Target, Fe-S cluster assembly protein HesB from Acidimicrobiia bacterium: MPEVLPWTSSEDANRLLATSPLALMIGMLLDQQVRMEVAFHSPHALQERLGQPLDAARIAAVDGDELETIFRGPPALHRFPNAMARRTQALCQALSDQYDGDAAAIWRTAADGRELLKRLKKLPGFGDAKARIFAGIVGKRLGEGPPGWEEVAADWPSIADIAEFDQIDALRQAKARMKAEQKAAKGRR

Starting binder: QNEEEEDDEFERLMEEYDRLERQYDRARSPEEKRRIAARLWEVMAQLDELGEDDDSFFFFNFN

This is the structural model for those sequences.
Amino acid sequence: MPEVLPWTSSEDANRLLATSPLALMIGMLLDQQVRMEVAFHSPHALQERLGQPLDAARIAAVDGDELETIFRGPPALHRFPNAMARRTQALCQALSDQYDGDAAAIWRTAADGRELLKRLKKLPGFGDAKARIFAGIVGKRLGEGPPGWEEVAADWPSIADIAEFDQIDALRQAKARMKAEQKAAKGRR
Amino acid sequence: QNEEEEDDEFERLMEEYDRLERQYDRARSPEEKRRIAARLWEVMAQLDELGEDDDSFFFFNFN
């Protein structure tokens, strides 16, 4: 298990990502229409605002308007803090209901990569792309991939490929090139 | 006010995106997949109008 996932400029946030499965999943959920560094920093900021370690059952039980207020800050934990507070709460509710609040059980008790992918795609906010990127994080970064995780993991550039913070700029450029190529291909169709 | 309206629109678009992606996964014909993909691109374009930089993971869901 790594001591940090070096995806932000904050050592404390980077340590939380490596040591809290819930923080890691919330970060992946928040990585939407904002910079990766912002999305993966926000679980630590959320934990600070809550005043206690991140816990799925507690987050699911927080009053929805209160959680939105916490997400708004200032500073906001996301560009769209109200929606993301609700989405975070839905994810935490699912983790509570299905995994007793133990997010790591998703991959630690999965028999193989196909089961892992299936479990992830059932979670609120986790579509095929996020699920495959997350499978790659579990295998490449955490070293906890179930047998066959390699076959379901994202085979395109993603945060799962980042072992050092100085690699994020190159990843951002690669993603921008892929987006431009997808846009050009759509325009030809 | 505007922030709340944009936040609500973001949530609506994300719910639509999530629904369309699951429909895409279940689709059995190339024609159905193309119809769903066209709607997904429309939703992604609307998300790009609301959001900041183009670093969204959305654009890696399709071939």
């Amino acid at each position: 298990m790594p001591e940090v996932l070096p995806w932000t400029s904050s050592e404390d946030a980077n340590r939380l990502l490596a040591t809290s499965p819930l923080a890691l999943m919330i970060g992946m959920l928040l990585d939407q229409q904002v910079r990766m560094e912002v999305a993966f920093h926000s679980p630590h900021a959320l934990q600070e605002r809550l005043g206690q370690p991140l816990d799925a059952a507690r987050i699911a039980a927080v009053d929805g308007d209160e959680l939105e207020t916490i997400f708004r800050g200032p500073p906001a934990l996301h560009r769209f803090p109200n929606a993301m507070a609700r989405r975070t709460q839905a994810l935490c509710q699912a983790l509570s209901d299905q995994y007793d609040g133990d997010a790591a059980a998703i991959w630690r008790t999965a028999a193989d990569g196909r089961e892992l992918l299936k479990r992830l795609k059932k979670l609120p906010g986790f579509g095929d792309a996020k699920a495959r990127i997350f499978a790659g994080i579990v295998g490449k970064r955490l070293g906890e991939g179930p047998p066959g995780w390699e076959e379901v993991a994202a085979d395109w550039p993603s945060i799962a490929d980042i072992a050092e913070f100085d690699q994020i700029d190159a990843l951002r450029q690669a993603k921008a090139r892929m987006k431009a190529e997808q846009k050009a291909a759509k325009g030809r169709r | 006010q505007n922030e709340e309206e944009e936040d609500d629109e973001f949530e609506r678009l994300m719910e639509e995106y999530d629904r369309l992606e699951r429909q895409y996964d279940r689709a059995r014909s190339p024609e159905e997949k193309r119809r769903i993909a066209a709607r997904l691109w429309e939703v992604m374009a609307q998300l790009d109008e609301l959001g900041e930089d183009d670093d969204s993971f959305f654009f890696f869901n399709f071939n």

Structures and binding effects alike are computed here, not measured, and may be wrong.

## Variant 1: p.Glu15Asp

The mutation p.Glu15Asp shortens an acidic side chain on the binder's first helix. Glu15 has no lasting contact with the target. The variant is predicted to bind more tightly, so Asp15 is carried into the working design. Asp15 now forms a salt bridge with the target's Arg87. Both residues are acids, so the gain probably comes from the shorter side chain's placement rather than from its charge.

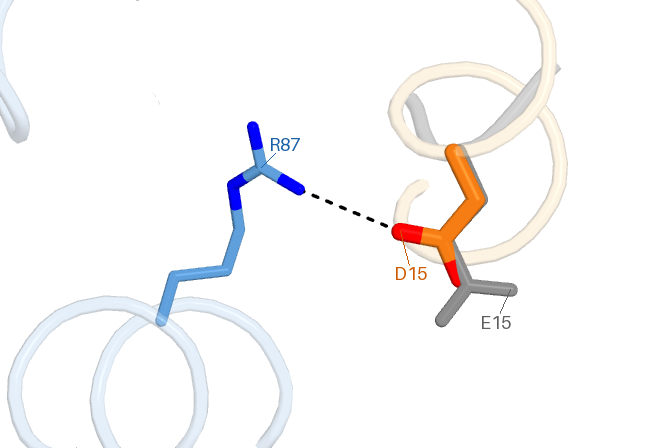
p.Glu15Asp, with the old side chain in gray, the new one in orange and the target's Arg87 in blue. These views use one predicted model apiece and draw its polar contacts as dashes; the discussion ignores those that don't recur across predictions.

## Variant 2: p.Asp48Glu with p.Asp54Asn

Two mutations arrive together: p.Asp48Glu on the binder's second helix and p.Asp54Asn in the loop after it. Both aspartates form salt bridges with the target's Lys179. Predicted affinity rises, and both changes join the working design. Glu48 keeps the bridge to Lys179, while Asn54 leaves it and rests against the target's Gln33 and Val34. A neutral side chain may suit those uncharged neighbors better, but the pair can't show which mutation helps.

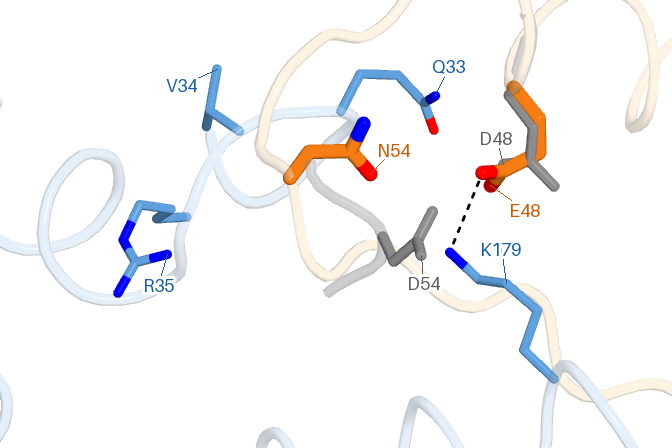
p.Asp48Glu and p.Asp54Asn near the target's Gln33, Val34, Arg35 and Lys179.

## Variant 3: p.Trp41Arg with p.Ala45Asp

Both mutations, p.Trp41Arg and p.Ala45Asp, lie on the binder's second helix. Trp41 lies against the target's Gln182 and Lys186; Ala45 has no steady contact. This variant ranks lower, and the working design stands. Neither new side chain finds a steady partner. The binder also shifts: Asn54 loses Gln33 and Val34, and Asp55 loses Arg35, while Asp53 gains a salt bridge with Lys179 and Phe60 reaches Met178. Losing the broad aromatic surface, with a positive charge put near Lys186, may contribute, though the two mutations aren't separated.

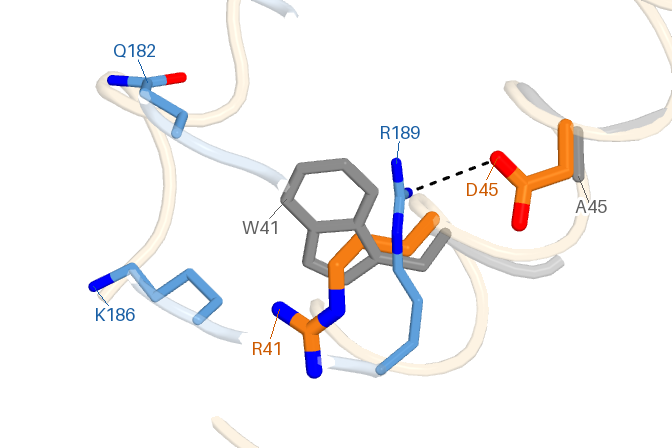
p.Trp41Arg and p.Ala45Asp, with the target's Gln182, Lys186 and Arg189.

## Variant 4: p.Ser56Pro

The mutation p.Ser56Pro falls in the binder's C-terminal loop. The side chain of Ser56 hydrogen-bonds to the backbone of the target's Gln33 and sits against that residue. Predicted affinity falls steeply, so Ser56 stays. Pro56 lies against the target's Lys175 instead, the binder shifts, and Asn54 and Asp55 lose their contacts with Gln33, Val34 and Arg35. A likely reason is that proline's side chain cannot form the hydrogen bond that serine's makes.

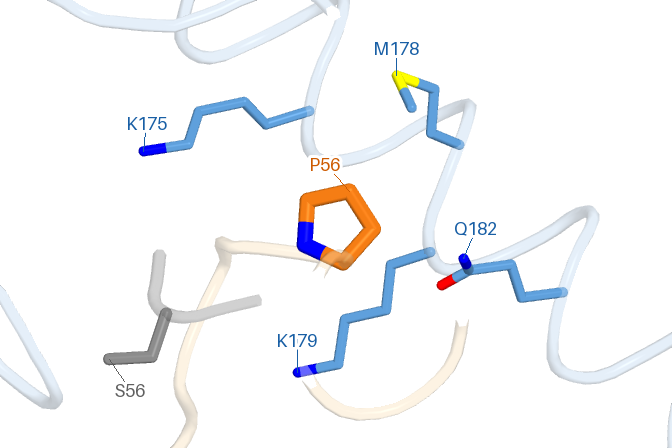
p.Ser56Pro, the old binder laid onto the new pose, with the target's Lys175, Met178, Lys179 and Gln182.

## Variant 5: p.Glu48Thr

Here the mutation p.Glu48Thr replaces the second-helix glutamate that forms a salt bridge with the target's Lys179. The variant is predicted to bind much more weakly, and the working design keeps Glu48. The model offers no trustworthy placement, so no new contacts can be read. Threonine carries no charge to pair with Lys179, which may be the cause.

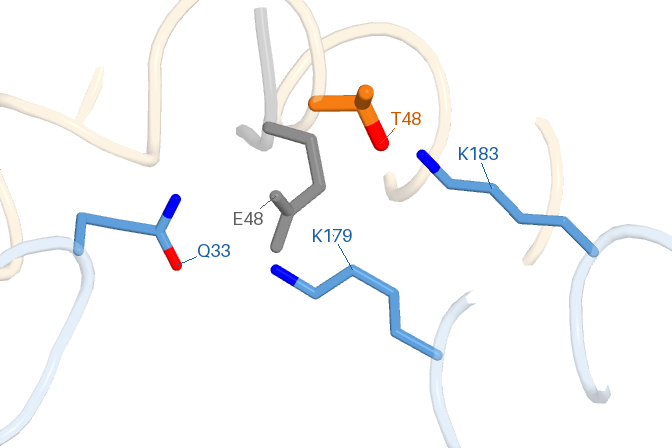
p.Glu48Thr, laid onto the earlier design's pose, near the target's Gln33, Lys179 and Lys183.

## Variant 6: p.Glu52Gly

The mutation p.Glu52Gly removes a loop side chain that has no steady contact with the target. Predicted affinity is about level, and the working design is kept. Gly52 only grazes the target's Gln33. Around it, the backbones of Gly51 and Asp53 gain hydrogen bonds to Gln33 and Asp53 settles on Val34, while Asn54 loses both of those residues. The gains and losses may roughly cancel.

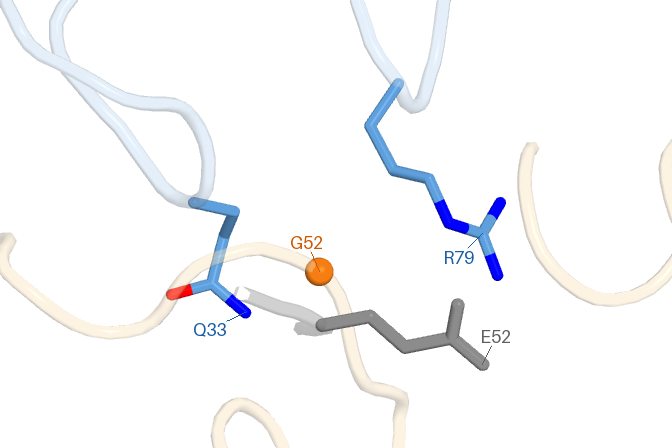
p.Glu52Gly, with the target's Gln33 and Arg79.

## Variant 7: p.Asp7Asn

The mutation p.Asp7Asn neutralizes an acid on the binder's first helix. Asp7 lies against the target's Phe80 and Asn82, and its side chain hydrogen-bonds to the backbone of Asn82 and Ala83. The variant ranks far lower, so Asp7 remains. Yet Asn7 shows the same packing and the same hydrogen bonds, and Glu48 even gains packing on Lys179. These contacts don't explain the fall; the lost negative charge is the obvious suspect, on a stretch of target that includes Arg79 and Arg86.

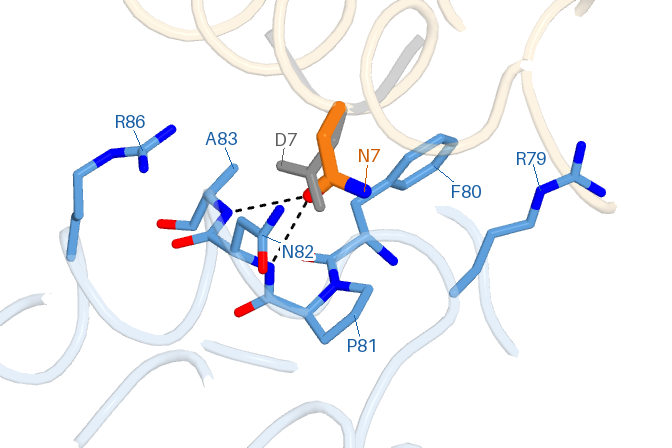
p.Asp7Asn among the target's Arg79, Phe80, Pro81, Asn82, Ala83 and Arg86.

## Variant 8: p.Glu21Asp with p.Met44Glu

One mutation, p.Glu21Asp, is on the binder's first helix, and the other, p.Met44Glu, is on its second. Glu21 lies against the target's Gly127 and Asp128, and its side chain hydrogen-bonds to the backbone of Asp128. Met44 touches nothing steadily. Predicted affinity drops sharply, and neither change is kept. With no reliable pose, the new contacts are unknown. Aspartate's shorter reach may cost the hydrogen bond, but Met44Glu could share the blame.

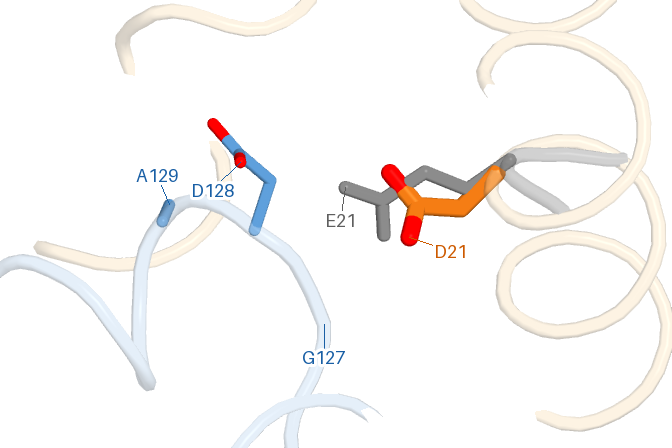
p.Glu21Asp beside the target's Gly127, Asp128 and Ala129.

## Variant 9: p.Phe60Thr

The mutation p.Phe60Thr swaps an aromatic ring near the binder's C-terminus for a small polar side chain. Phe60 only brushes the target's Gln182. The variant ranks level with the working design, which stays unchanged. The backbone of Thr60 hydrogen-bonds to Gln182, while neighboring Phe59 loses the target's Met178. Phe60 had little contact to lose, which fits the small effect.

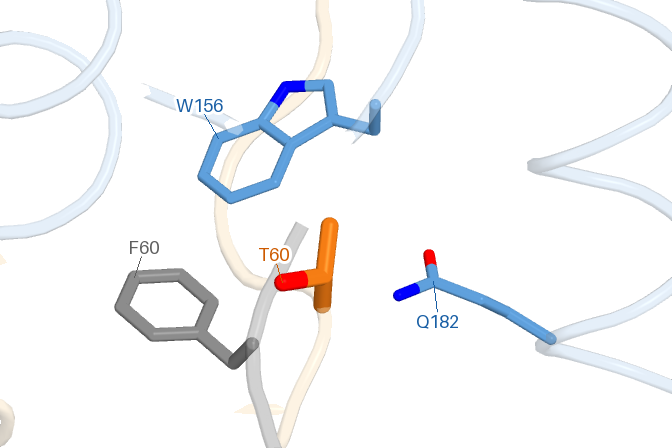
p.Phe60Thr, with the target's Trp156 and Gln182.

## Variant 10: p.Glu21Tyr

The mutation p.Glu21Tyr, made alone, puts a large aromatic in place of the glutamate that meets the target's Gly127 and hydrogen-bonds to the backbone of Asp128. The variant is predicted to bind much more weakly, and Glu21 stays. Tyr21 still packs against Gly127 and Asp128, but the hydrogen bond is gone. That loss is the likely reason, since the packing survives.

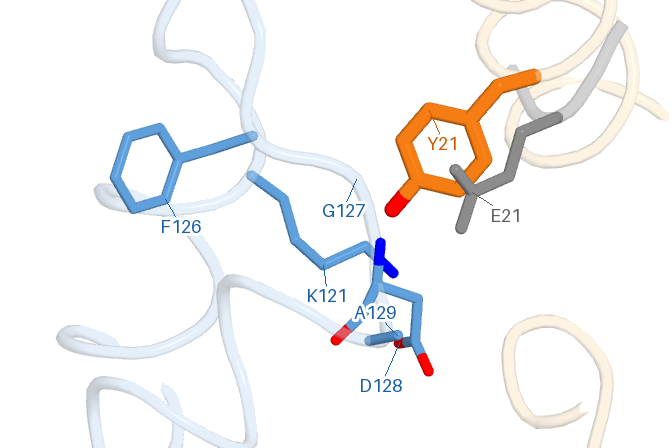
p.Glu21Tyr, with the target's Lys121, Phe126, Gly127, Asp128 and Ala129.

## Variant 11: p.Asn63Arg

The mutation p.Asn63Arg changes the binder's last residue, which just grazes the target's Arg189. Predicted affinity barely moves, and the working design keeps Asn63. Arg63 makes no steady contact, as might be expected of one positive charge facing another. Elsewhere Glu21 loses its packing on Asp128, and Phe59 loses Met178.

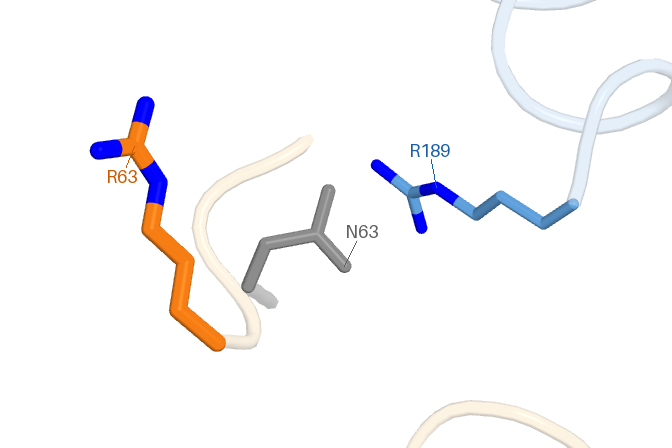
p.Asn63Arg at the binder's end, with the target's Arg189.

## Variant 12: p.Glu11Tyr with p.Ser56Arg

This variant joins p.Glu11Tyr on the first helix to p.Ser56Arg in the C-terminal loop. Glu11 lies against the target's Ala83 and Arg86 and forms a salt bridge with Arg86; the side chain of Ser56 hydrogen-bonds to the backbone of Gln33. The variant ranks far lower, and both original residues stay. No dependable pose emerges. Tyrosine cannot replace the charge facing Arg86, but the share due to each mutation is unknown.

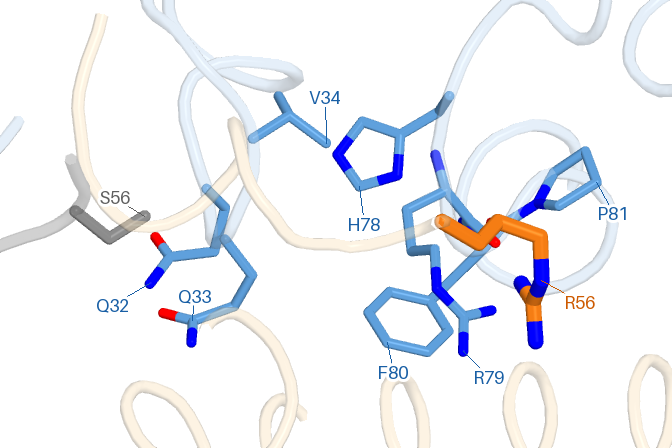
p.Ser56Arg, laid onto the earlier design's pose, near the target's Gln32, Gln33, Val34, His78, Arg79, Phe80 and Pro81.

## Variant 13: p.Asp7Phe

The mutation p.Asp7Phe returns to the first-helix acid that touches the target's Phe80 and Asn82 and hydrogen-bonds to the backbone of Asn82 and Ala83. Predicted affinity falls heavily, so Asp7 stays. The pose is too uncertain to read. Phenylalanine's side chain has neither the charge nor any means of making those hydrogen bonds, a plausible cause.

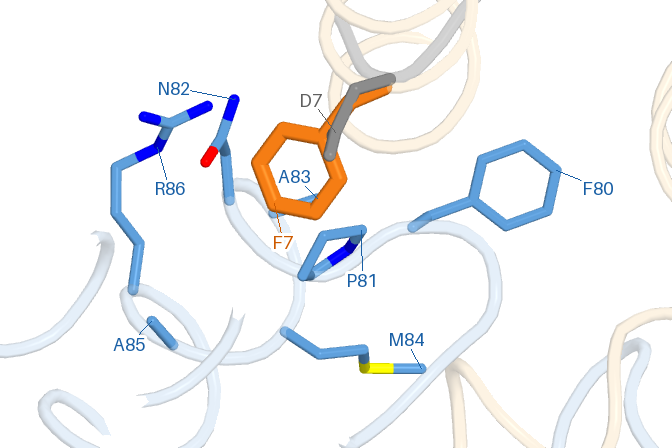
p.Asp7Phe near the target's Phe80, Pro81, Asn82, Ala83, Met84, Ala85 and Arg86.

## Variant 14: p.Glu48Leu

The mutation p.Glu48Leu tests a greasy side chain where Glu48 forms its salt bridge with the target's Lys179. The variant is predicted to bind much more weakly, and the working design holds. Again no firm pose is available. Leucine, like threonine, offers Lys179 no opposite charge, which may account for the drop.

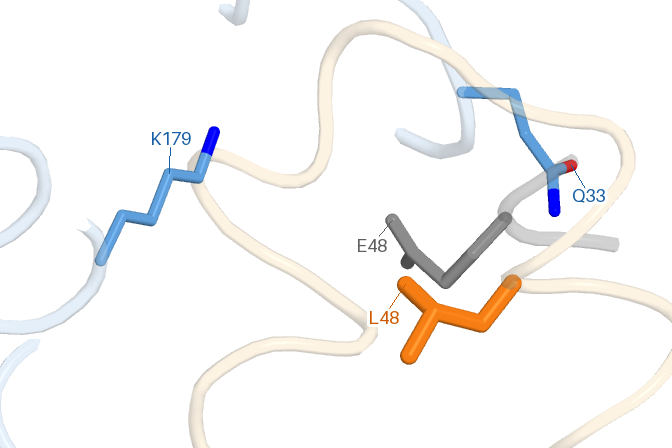
p.Glu48Leu, with the target's Gln33 and Lys179.

## Variant 15: p.Asp7Leu with p.Gly51Ala

The mutations are p.Asp7Leu on the first helix and p.Gly51Ala in the loop. Asp7 makes its contacts with the target's Phe80, Asn82 and Ala83, while Gly51 only grazes Gln33. This variant ranks far lower and is not carried forward. Its pose can't be trusted. Leucine lacks aspartate's charge and hydrogen-bonding ability, a likely handicap, but the part played by Gly51Ala is unresolved.

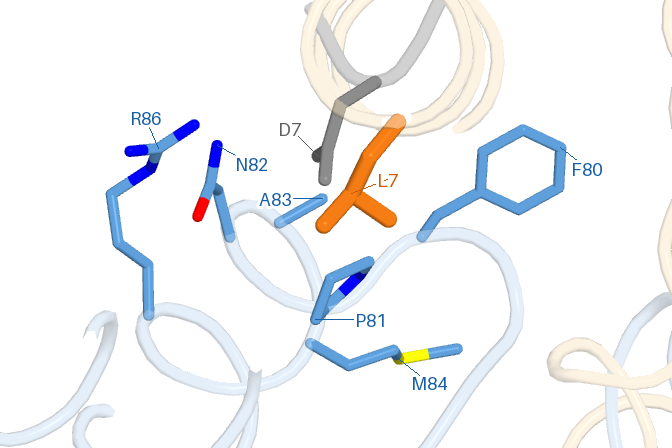
p.Asp7Leu, laid onto the earlier design's pose, with the target's Phe80, Pro81, Asn82, Ala83, Met84 and Arg86.

## The overall best

The best design is the working design from variant 2, which differs from the start by p.Glu15Asp, p.Asp48Glu and p.Asp54Asn: QNEEEEDDEFERLMDEYDRLERQYDRARSPEEKRRIAARLWEVMAQLEELGEDNDSFFFFNFN

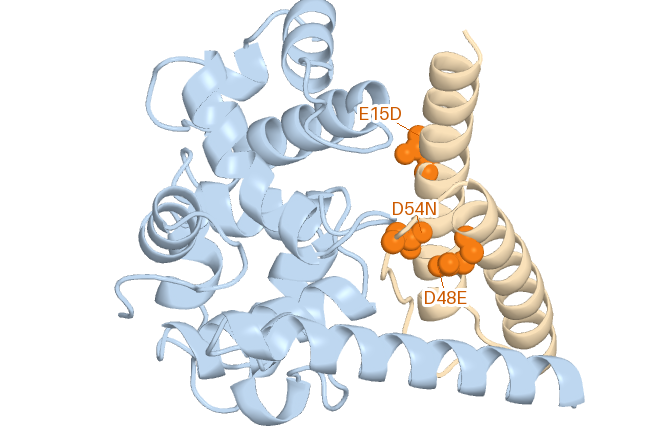
The whole final complex, target in pale blue and binder in pale orange, with the side chains that differ from the start as orange spheres.

## What this target wants from a binder

The target's surface here is rich in arginine and lysine, and the predictions favor a binder that meets it with well-placed acids. Position 7 calls for aspartate: asparagine and phenylalanine each fare far worse alone, and leucine does so alongside another change. Position 48 needs an acid facing Lys179; both threonine and leucine fail there in the predictions. At position 15, aspartate is preferred to glutamate, so placement matters as well as charge.

Position 21 favors glutamate, whose side chain hydrogen-bonds to the backbone of Asp128. Tyrosine keeps the packing but loses that bond, and aspartate is less certain because it was tried with a second mutation. Position 56 favors a small side chain that can hydrogen-bond to the backbone of Gln33, as serine does; proline is a poor substitute. Glu11 facing Arg86, Trp41 against Gln182 and Lys186, and Asn54 beside Gln33 and Val34 all look useful, but each was changed only in company.

Positions 52, 60 and 63 tolerate the single changes tried, and offer little predicted gain. What the predictions advise against is removing acids that face the target's basic residues, or trading a hydrogen-bonding side chain for bulk or grease.